# Reading a nanobody interface, swap by swap

The target is a type II toxin-antitoxin system RelE/ParE family toxin from Methylobacterium.

Target sequence: MRLRYTPEAADELERILNGISETSPSGGRRVLARIQAATDRLLDQPRSGPPTDLRPMRRTLARPYLIFYTLTEDEVVVVGIRHGARDPATMPDAPSDAP

Starting nanobody, numbered sequentially rather than by an antibody scheme: QVQLVESGGGLVRTGGSLRLSCAASGSSFSVLYMKWYRQAPGLQREWIATIFFNGLVLYASSVEGRFTGSRENEETVYLYLNNLEPEDTAVYYCEVRYFGESKDYWGQGTQVTVSS

Predicted complex (target, then binder):
């Protein structure tokens, strides 16, 4: 399995890291490490993330972020990254919904 | 002042390979990521790859499997261009982002020309 990010997801990852790293370089390093660990797990176990309401999209956790992804025959495709809110109503399953 | 210098461009035949380099200097902050873009005449700039400080590389689908990004050291990255096609002809640009800053820095680019 290969890992790929859509341009939109790559931009989202960069924005997240930029926002944290401006004031907390150690925070930026930790968040990237967690996201990378989550995507490494997906390359080993592509179906480990539960499906969302927007099939075939799946999600996995890289606390405090949710990673939204789809699968092809040979790829894990990250399509979105959103901050996980404590209230599920403010963190919808679709990556294009509100922050 | 921060400077970025791209190098390694040139004229190469279809199927050929090149190694592009990007070297940043002049900041007291650590590099968060370095990015490669390209722009062909009359087209919008296209993101190619992002190389993070920890060695993670993200690729655009247009270059998947043919281009490889790598980090040599904190302020120097490479882009290996393999199996080049005429459609890869463009000016290739590097961008750097530092921890602790809100500004991106850009180089002047290096020309890659792929002939039939």
């Amino acid at each position: 399995m290969r890992l790929r990010y859509t341009p939109e997801a790559a931009d989202e990852l960069e924005r997240i890291l930029n926002g944290i790293s401006e004031t907390s370089p150690s925070g930026g390093r930790r968040v990237l490490a967690r996201i990378q660990a989550a995507t490494d797990r997906l390359l080993d176990q592509p179906r480990s993330g539960p499906p969302t309401d927007l099939r075939p999209m799946r999600r996995t956790l890289a606390r405090p972020y949710l990673i939204f992804y789809t699968l092809t025959e040979d790829e894990v495709v990250v399509v979105g990254i959103r901050h996980g809110a404590r209230d599920p109503a403010t963190m919808p399953d679709a990556p294009s919904d509100a922050p | 002042q921060v400077q970025l210098v791209e190098s390694g461009g040139g004229l190469v035949r279809t199927g050929g390979s090149l190694r592009l380099s990007c070297a940043a200097s002049g900041s007291s902050f650590s590099v968060l990521y370095m990015k490669w873009y390209r722009q062909a005449p009359g087209l919008q700039r296209e993101w190619i790859a992002t190389i993070f400080f920890n060695g993670l590389v993200l690729y655009a689908s247009s270059v998947e499997g043919r281009f490889t990004g790598s980090r040599e050291n904190e302020e120097t990255v490479y882009l290996y261009l393999n199996n080049l096609e005429p459609e890869d002809t463009a000016v290739y640009y590097c961008e750097v982002r530092y921890f602790g800053e809100s500004k991106d820095y850009w180089g002047q680019g290096t020309q890659v020309t792929v002939s039939s």

All structures and outcomes here are predictions from a structural model, plausible but untested by experiment.

## CDR2 and its neighbouring loops

Does L58R make the starting design, our first template, a better binder? No, it is predicted to make a far worse one. Binder L58, in CDR2, rests against target Y5 and A10, and with arginine there the model finds no reliable placement for the nanobody. A long, charged side chain probably suits this nonpolar patch poorly.

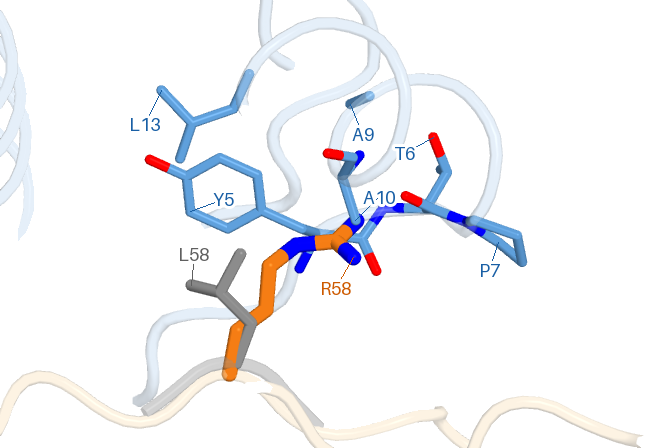
L58R is overlaid on the template's pose near target Y5 and A10, with the old side chain gray, the new one orange and target residues blue. In every panel, a dashed line is a polar contact in that particular model; some don't hold up in repeat predictions, and the text doesn't count them.

How is the favourability of binding affected by G100A with S102Y? It is predicted to go down. In CDR3, alanine keeps the backbone hydrogen bond to target S21, and tyrosine lies against target E22 as serine does. These contacts do not explain the loss, and the trial does not separate the swaps.

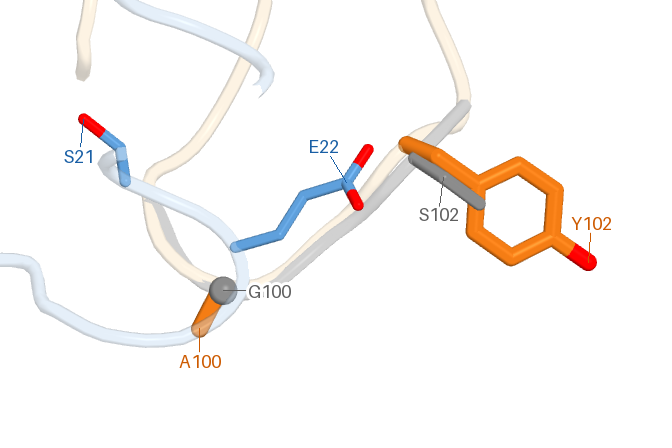
G100A and S102Y are shown beside target S21 and E22.

Are N54E and F99L together a help, a hindrance, or neither? A severe hindrance, the model predicts, leaving no trustworthy pose. In the template, binder N54 touches target L32 and hydrogen-bonds to target Q36, while binder F99 fits against target S21, P25 and R29. The added charge, the lost ring or both could be responsible.

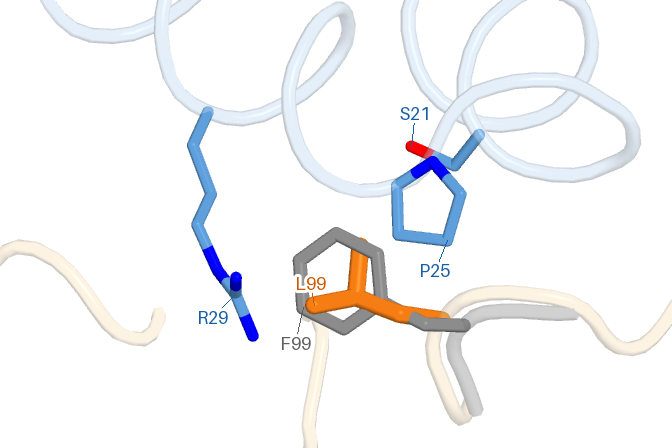
F99L is shown with target S21, P25 and R29.

If a variant with L32Y and L58Y were built, would it beat the template? Probably not; it is expected to fall far short. Binder L32, in CDR1, meets target L17 and N18, and binder L58 meets target Y5 and A10. With both tyrosines, the binding arrangement becomes uncertain. The rings may be too bulky, though neither can be blamed individually.

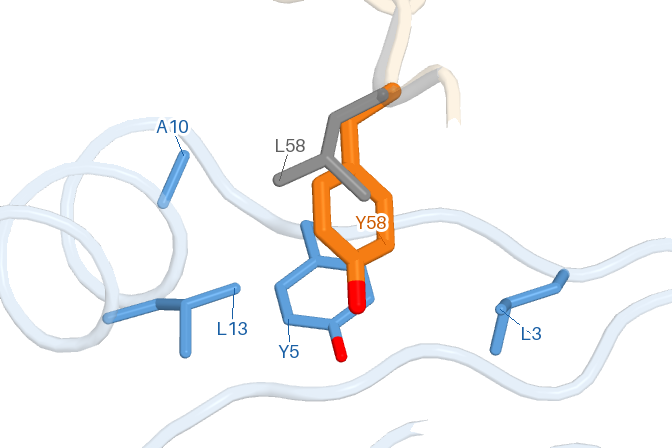
L58Y is overlaid on the template's pose near target L3, Y5, A10 and L13.

Does F52T improve the binder? No, predicted binding is much worse. Binder F52 nestles among target L13, L17 and L32, a hydrophobic cluster on the helical surface, whereas the threonine variant cannot be placed with confidence. Short and partly polar, threonine probably cannot fill the space that the ring occupies.

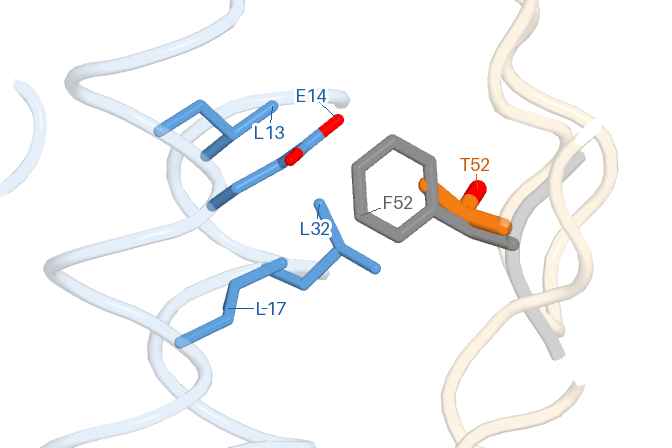
F52T is shown among target L13, E14, L17 and L32.

## CDR3 around target S21 and E22

What does R97Y do to the favourability of binding? It lowers it, according to the model. Binder R97 lies along target N18 and forms a salt bridge with target E22. Tyrosine only grazes N18 and has no positive charge to offer E22. Those losses seem to outweigh a new contact between binder T50 and target E14.

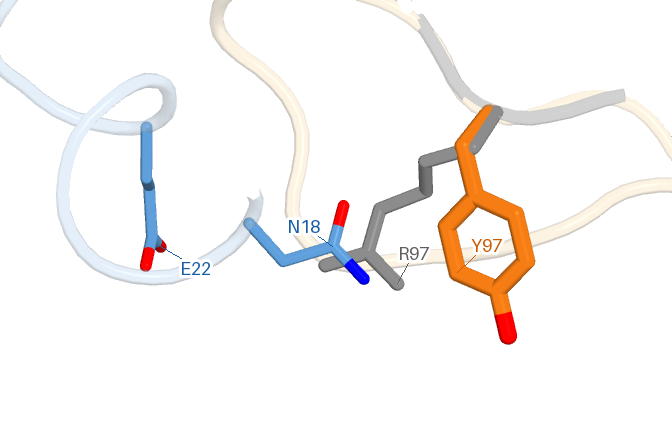
R97Y is shown with target N18 and E22.

What is the verdict on G100L: help, hindrance, or neither? A predicted help. Leucine retains glycine's backbone hydrogen bond to target S21 and adds a side chain that reaches target T23 and P25. Covering that extra surface is the likely benefit, even though binder N54 loses touch with target L32. G100L is carried forward in the template.

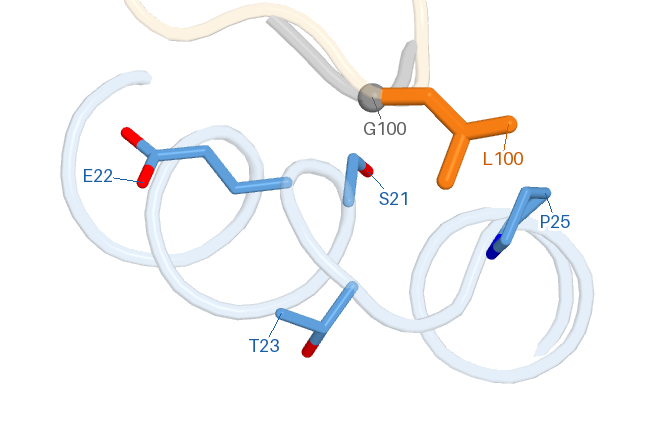
G100L is shown beside target S21, E22, T23 and P25.

## The helical face bearing target E14, R29 and Q36

Would a variant with N54L and L56M outbind the template? Probably not; it is predicted to fall short. At binder position 54, leucine trades the hydrogen bond to target Q36 for contact with target L32. At position 56, methionine touches Q36 just as leucine does. The missing hydrogen bond is a plausible cost, but neither swap is tested alone.

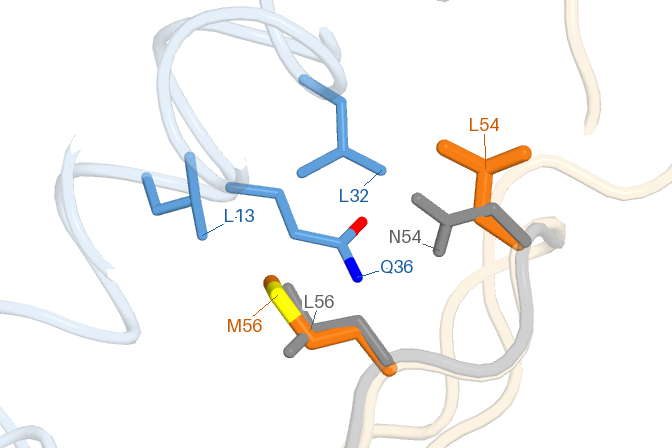
N54L and L56M are shown with target L13, L32 and Q36.

Does K35R make a better binder? No, a worse one in the model. Lysine and arginine at this CDR1 position both lie against target E14 and form a salt bridge with it, so the contacts leave the result unexplained. Arginine's broader tip may fit less comfortably: preserving charge need not preserve fit.

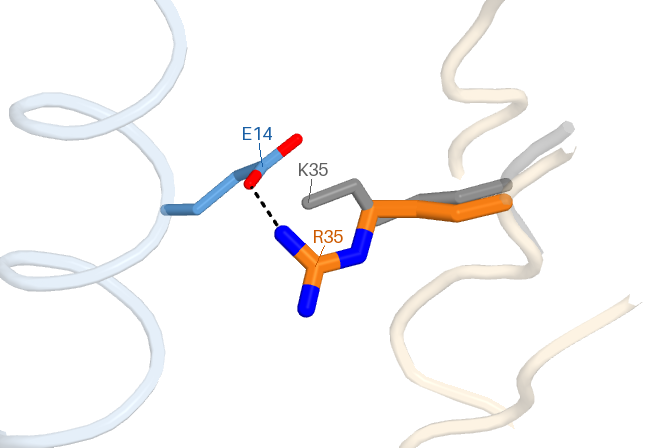
K35R is shown next to target E14.

How does the favourability of binding respond to F53L? It is predicted to drop sharply. Leucine still touches target R29 and L32, but a flat ring may cover them better. Elsewhere, binder S30 gains a hydrogen bond to target R29 and binder N54 regains target L32, while binder W47 and L56 lose target P7 and Q36, respectively. These mixed changes do not readily explain so large a drop.

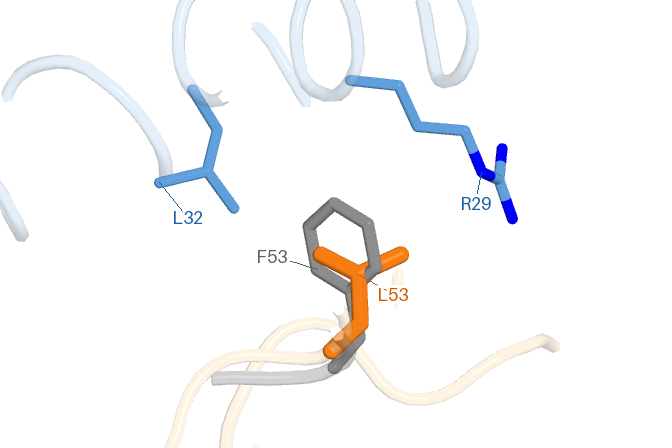
F53L is shown with target R29 and L32.

## CDR1 and CDR3 along target E14 to E22

Is S102R a help, a hindrance, or neither? Neither, really: predicted binding is about the same, and the template keeps serine. Arginine preserves the contact with target E22 and adds a salt bridge. Since E22 already pairs with binder R97, another positive partner may barely repay the cost of shedding water and ordering a flexible side chain.

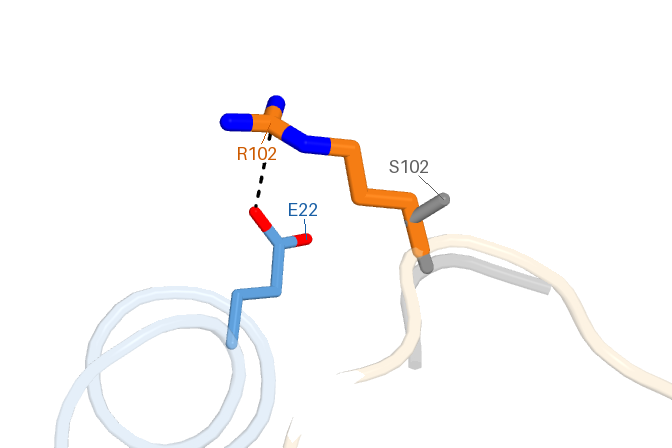
S102R is shown next to target E22.

Assuming a variant with Y33N and L56E were built, would it beat the template? Probably not; it is computed to trail far behind, with no dependable pose. Binder Y33 lies against target E14 and N18 and hydrogen-bonds to N18, while binder L56 touches target Q36. Asparagine may lack tyrosine's reach, and glutamate may bring an unwelcome charge. Either could account for the result.

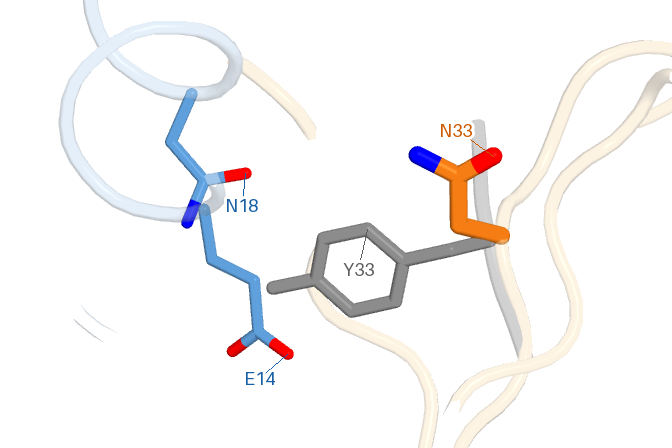
Y33N is overlaid on the template's pose near target E14 and N18.

Do L32S and S102V make a better binder? No, they are predicted to make a worse one. Binder L32 sits against target L17, which serine scarcely reaches, while valine at position 102 keeps the contact with target E22. Losing the leucine-to-leucine packing is a reasonable explanation, although valine could contribute too.

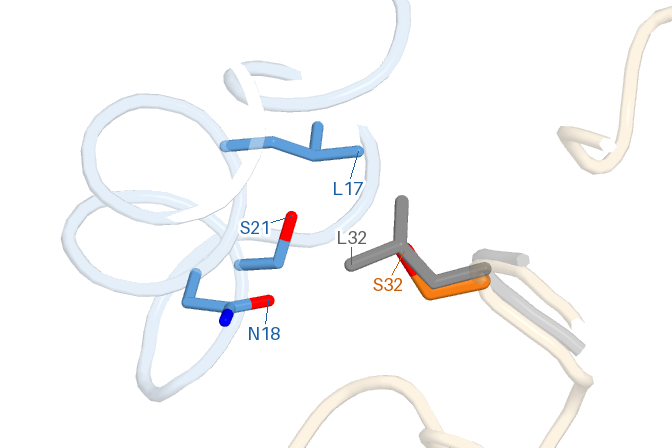
Binder L32S is shown with target L17, N18 and S21.

How is the favourability of binding affected by Y33W with L56I? It falls steeply in the model. Tryptophan keeps the contact with target E14 and the hydrogen bond to target N18, but no longer rests against N18; isoleucine still meets target Q36. Binder T50 loses its hydrogen bond to E14 and binder W47 leaves target P7, while binder L32 and N54 pick up target S21 and L32, respectively. The larger ring may shift the interface, but its effect is not isolated.

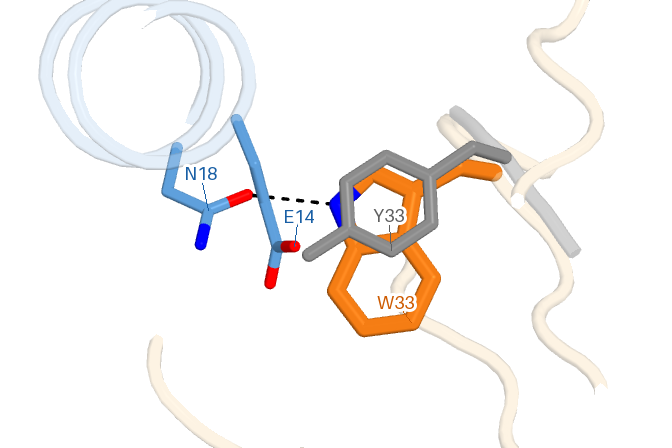
Y33W is shown with target E14 and N18.

Does E101Q help binding, hinder it, or do neither? Neither, by prediction, so the template stays as it is. Glutamate and glutamine at this CDR3 position both merely brush target E22. The side chain is probably too peripheral for removing its negative charge to matter.

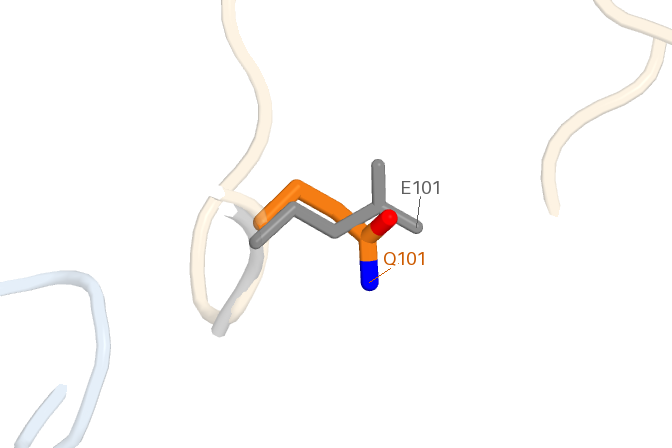
E101Q is shown with no target residue close enough to be drawn.

## CDR2 against the target's strand and leucine cluster

Would a variant with L58Y and S102H beat the template? Probably not; it is expected to do far worse. Binder L58 contacts target Y5 and A10, and binder S102 contacts target E22, but the variant has no convincing bound arrangement. Both trials containing L58Y end this way, which casts suspicion on that tyrosine without proving it responsible.

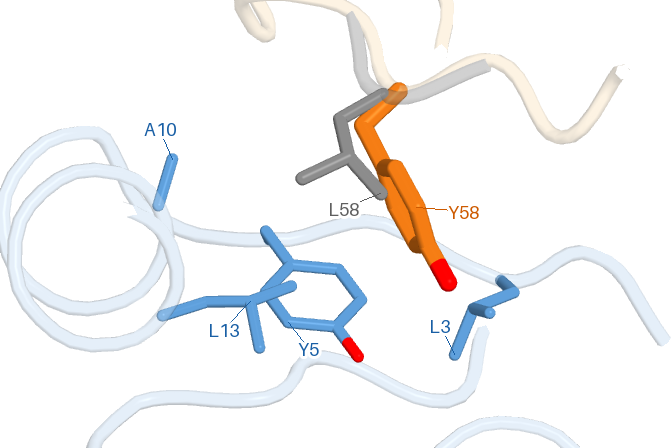
L58Y is overlaid on the template's pose beside target L3, Y5, A10 and L13.

Do F52Y and D104S make this a better binder? Yes, the model predicts that they do, and both join the template. Tyrosine keeps a ring among target L13, L17 and L32, while binder position 104 has no steady target contact before or after. Binder Y33 gains a hydrogen bond to target E14 as binder T50 loses its own, and binder N54 regains target L32. Packing is lost between binder Y33 and target N18, and between binder W47 and target P7. This rearrangement may underlie the gain, but neither swap can take sole credit.

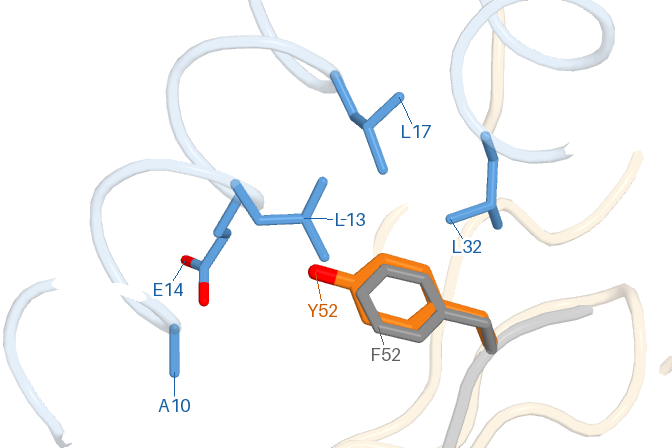
F52Y is shown among target A10, L13, E14, L17 and L32.

What happens to the favourability of binding with F53S? It is predicted to go down. Binder F53 covers target R29 and L32, whereas serine only skims L32, so lost packing is a likely cause. Binder S61 gains contact with target R4, but binder S102 leaves target E22, and binder E64 approaches the like-charged target E75. The contacts do not explain why serine costs less here than leucine does on the earlier template.

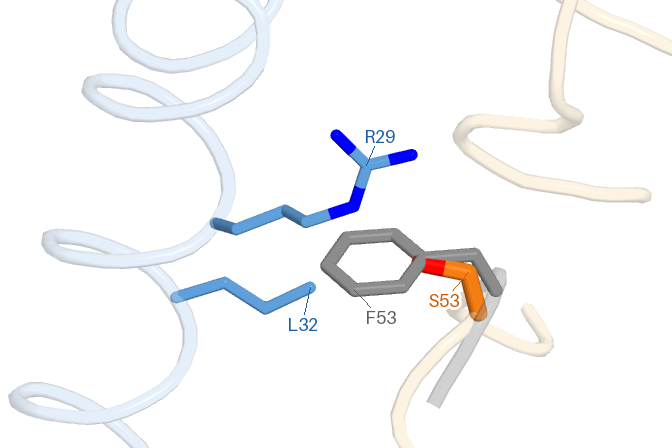
F53S is shown with target R29 and L32.

## The whole interface

The best design overall carries F52Y, G100L and D104S. It is predicted to bind far better than the starting nanobody, with a confidently modelled interface.

Final sequence: QVQLVESGGGLVRTGGSLRLSCAASGSSFSVLYMKWYRQAPGLQREWIATIYFNGLVLYASSVEGRFTGSRENEETVYLYLNNLEPEDTAVYYCEVRYFLESKSYWGQGTQVTVSS

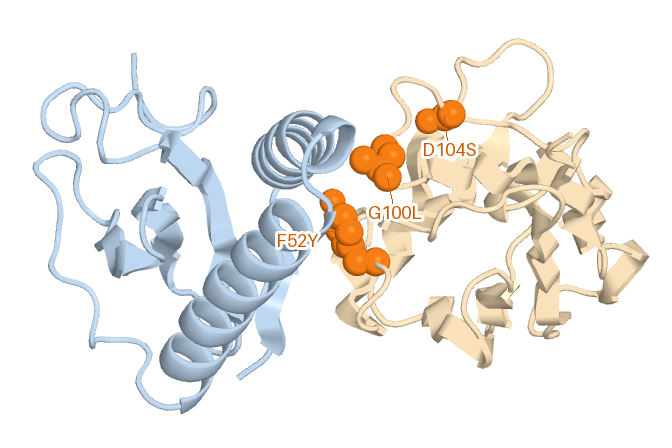
The final complex shows the target in pale blue and the binder in pale orange, with the side chains changed by F52Y, G100L and D104S as orange spheres.

What does this target want from a binder? In CDR2, the predictions favor aromatic rings at position 52, among target L13, L17 and L32, and at position 53, against target R29 and L32. They also favor leucine at binder position 58, beside target Y5 and A10. In CDR3, leucine at position 100 adds packing against target T23 and P25 while preserving the backbone bond to target S21.

Along the acidic helix, the predictions favor binder K35 opposite target E14 and binder R97 opposite target E22. The binder's nonpolar L32 and F99 and hydrogen-bonding Y33 and N54 also look worth keeping, though that evidence comes only from paired swaps.

The predictions argue against removing the rings at binder positions 52 and 53, placing arginine or probably tyrosine at 58, and treating arginine as interchangeable with lysine at 35. Removing the charge at binder position 101 or adding a positive one at 102 is expected to gain little.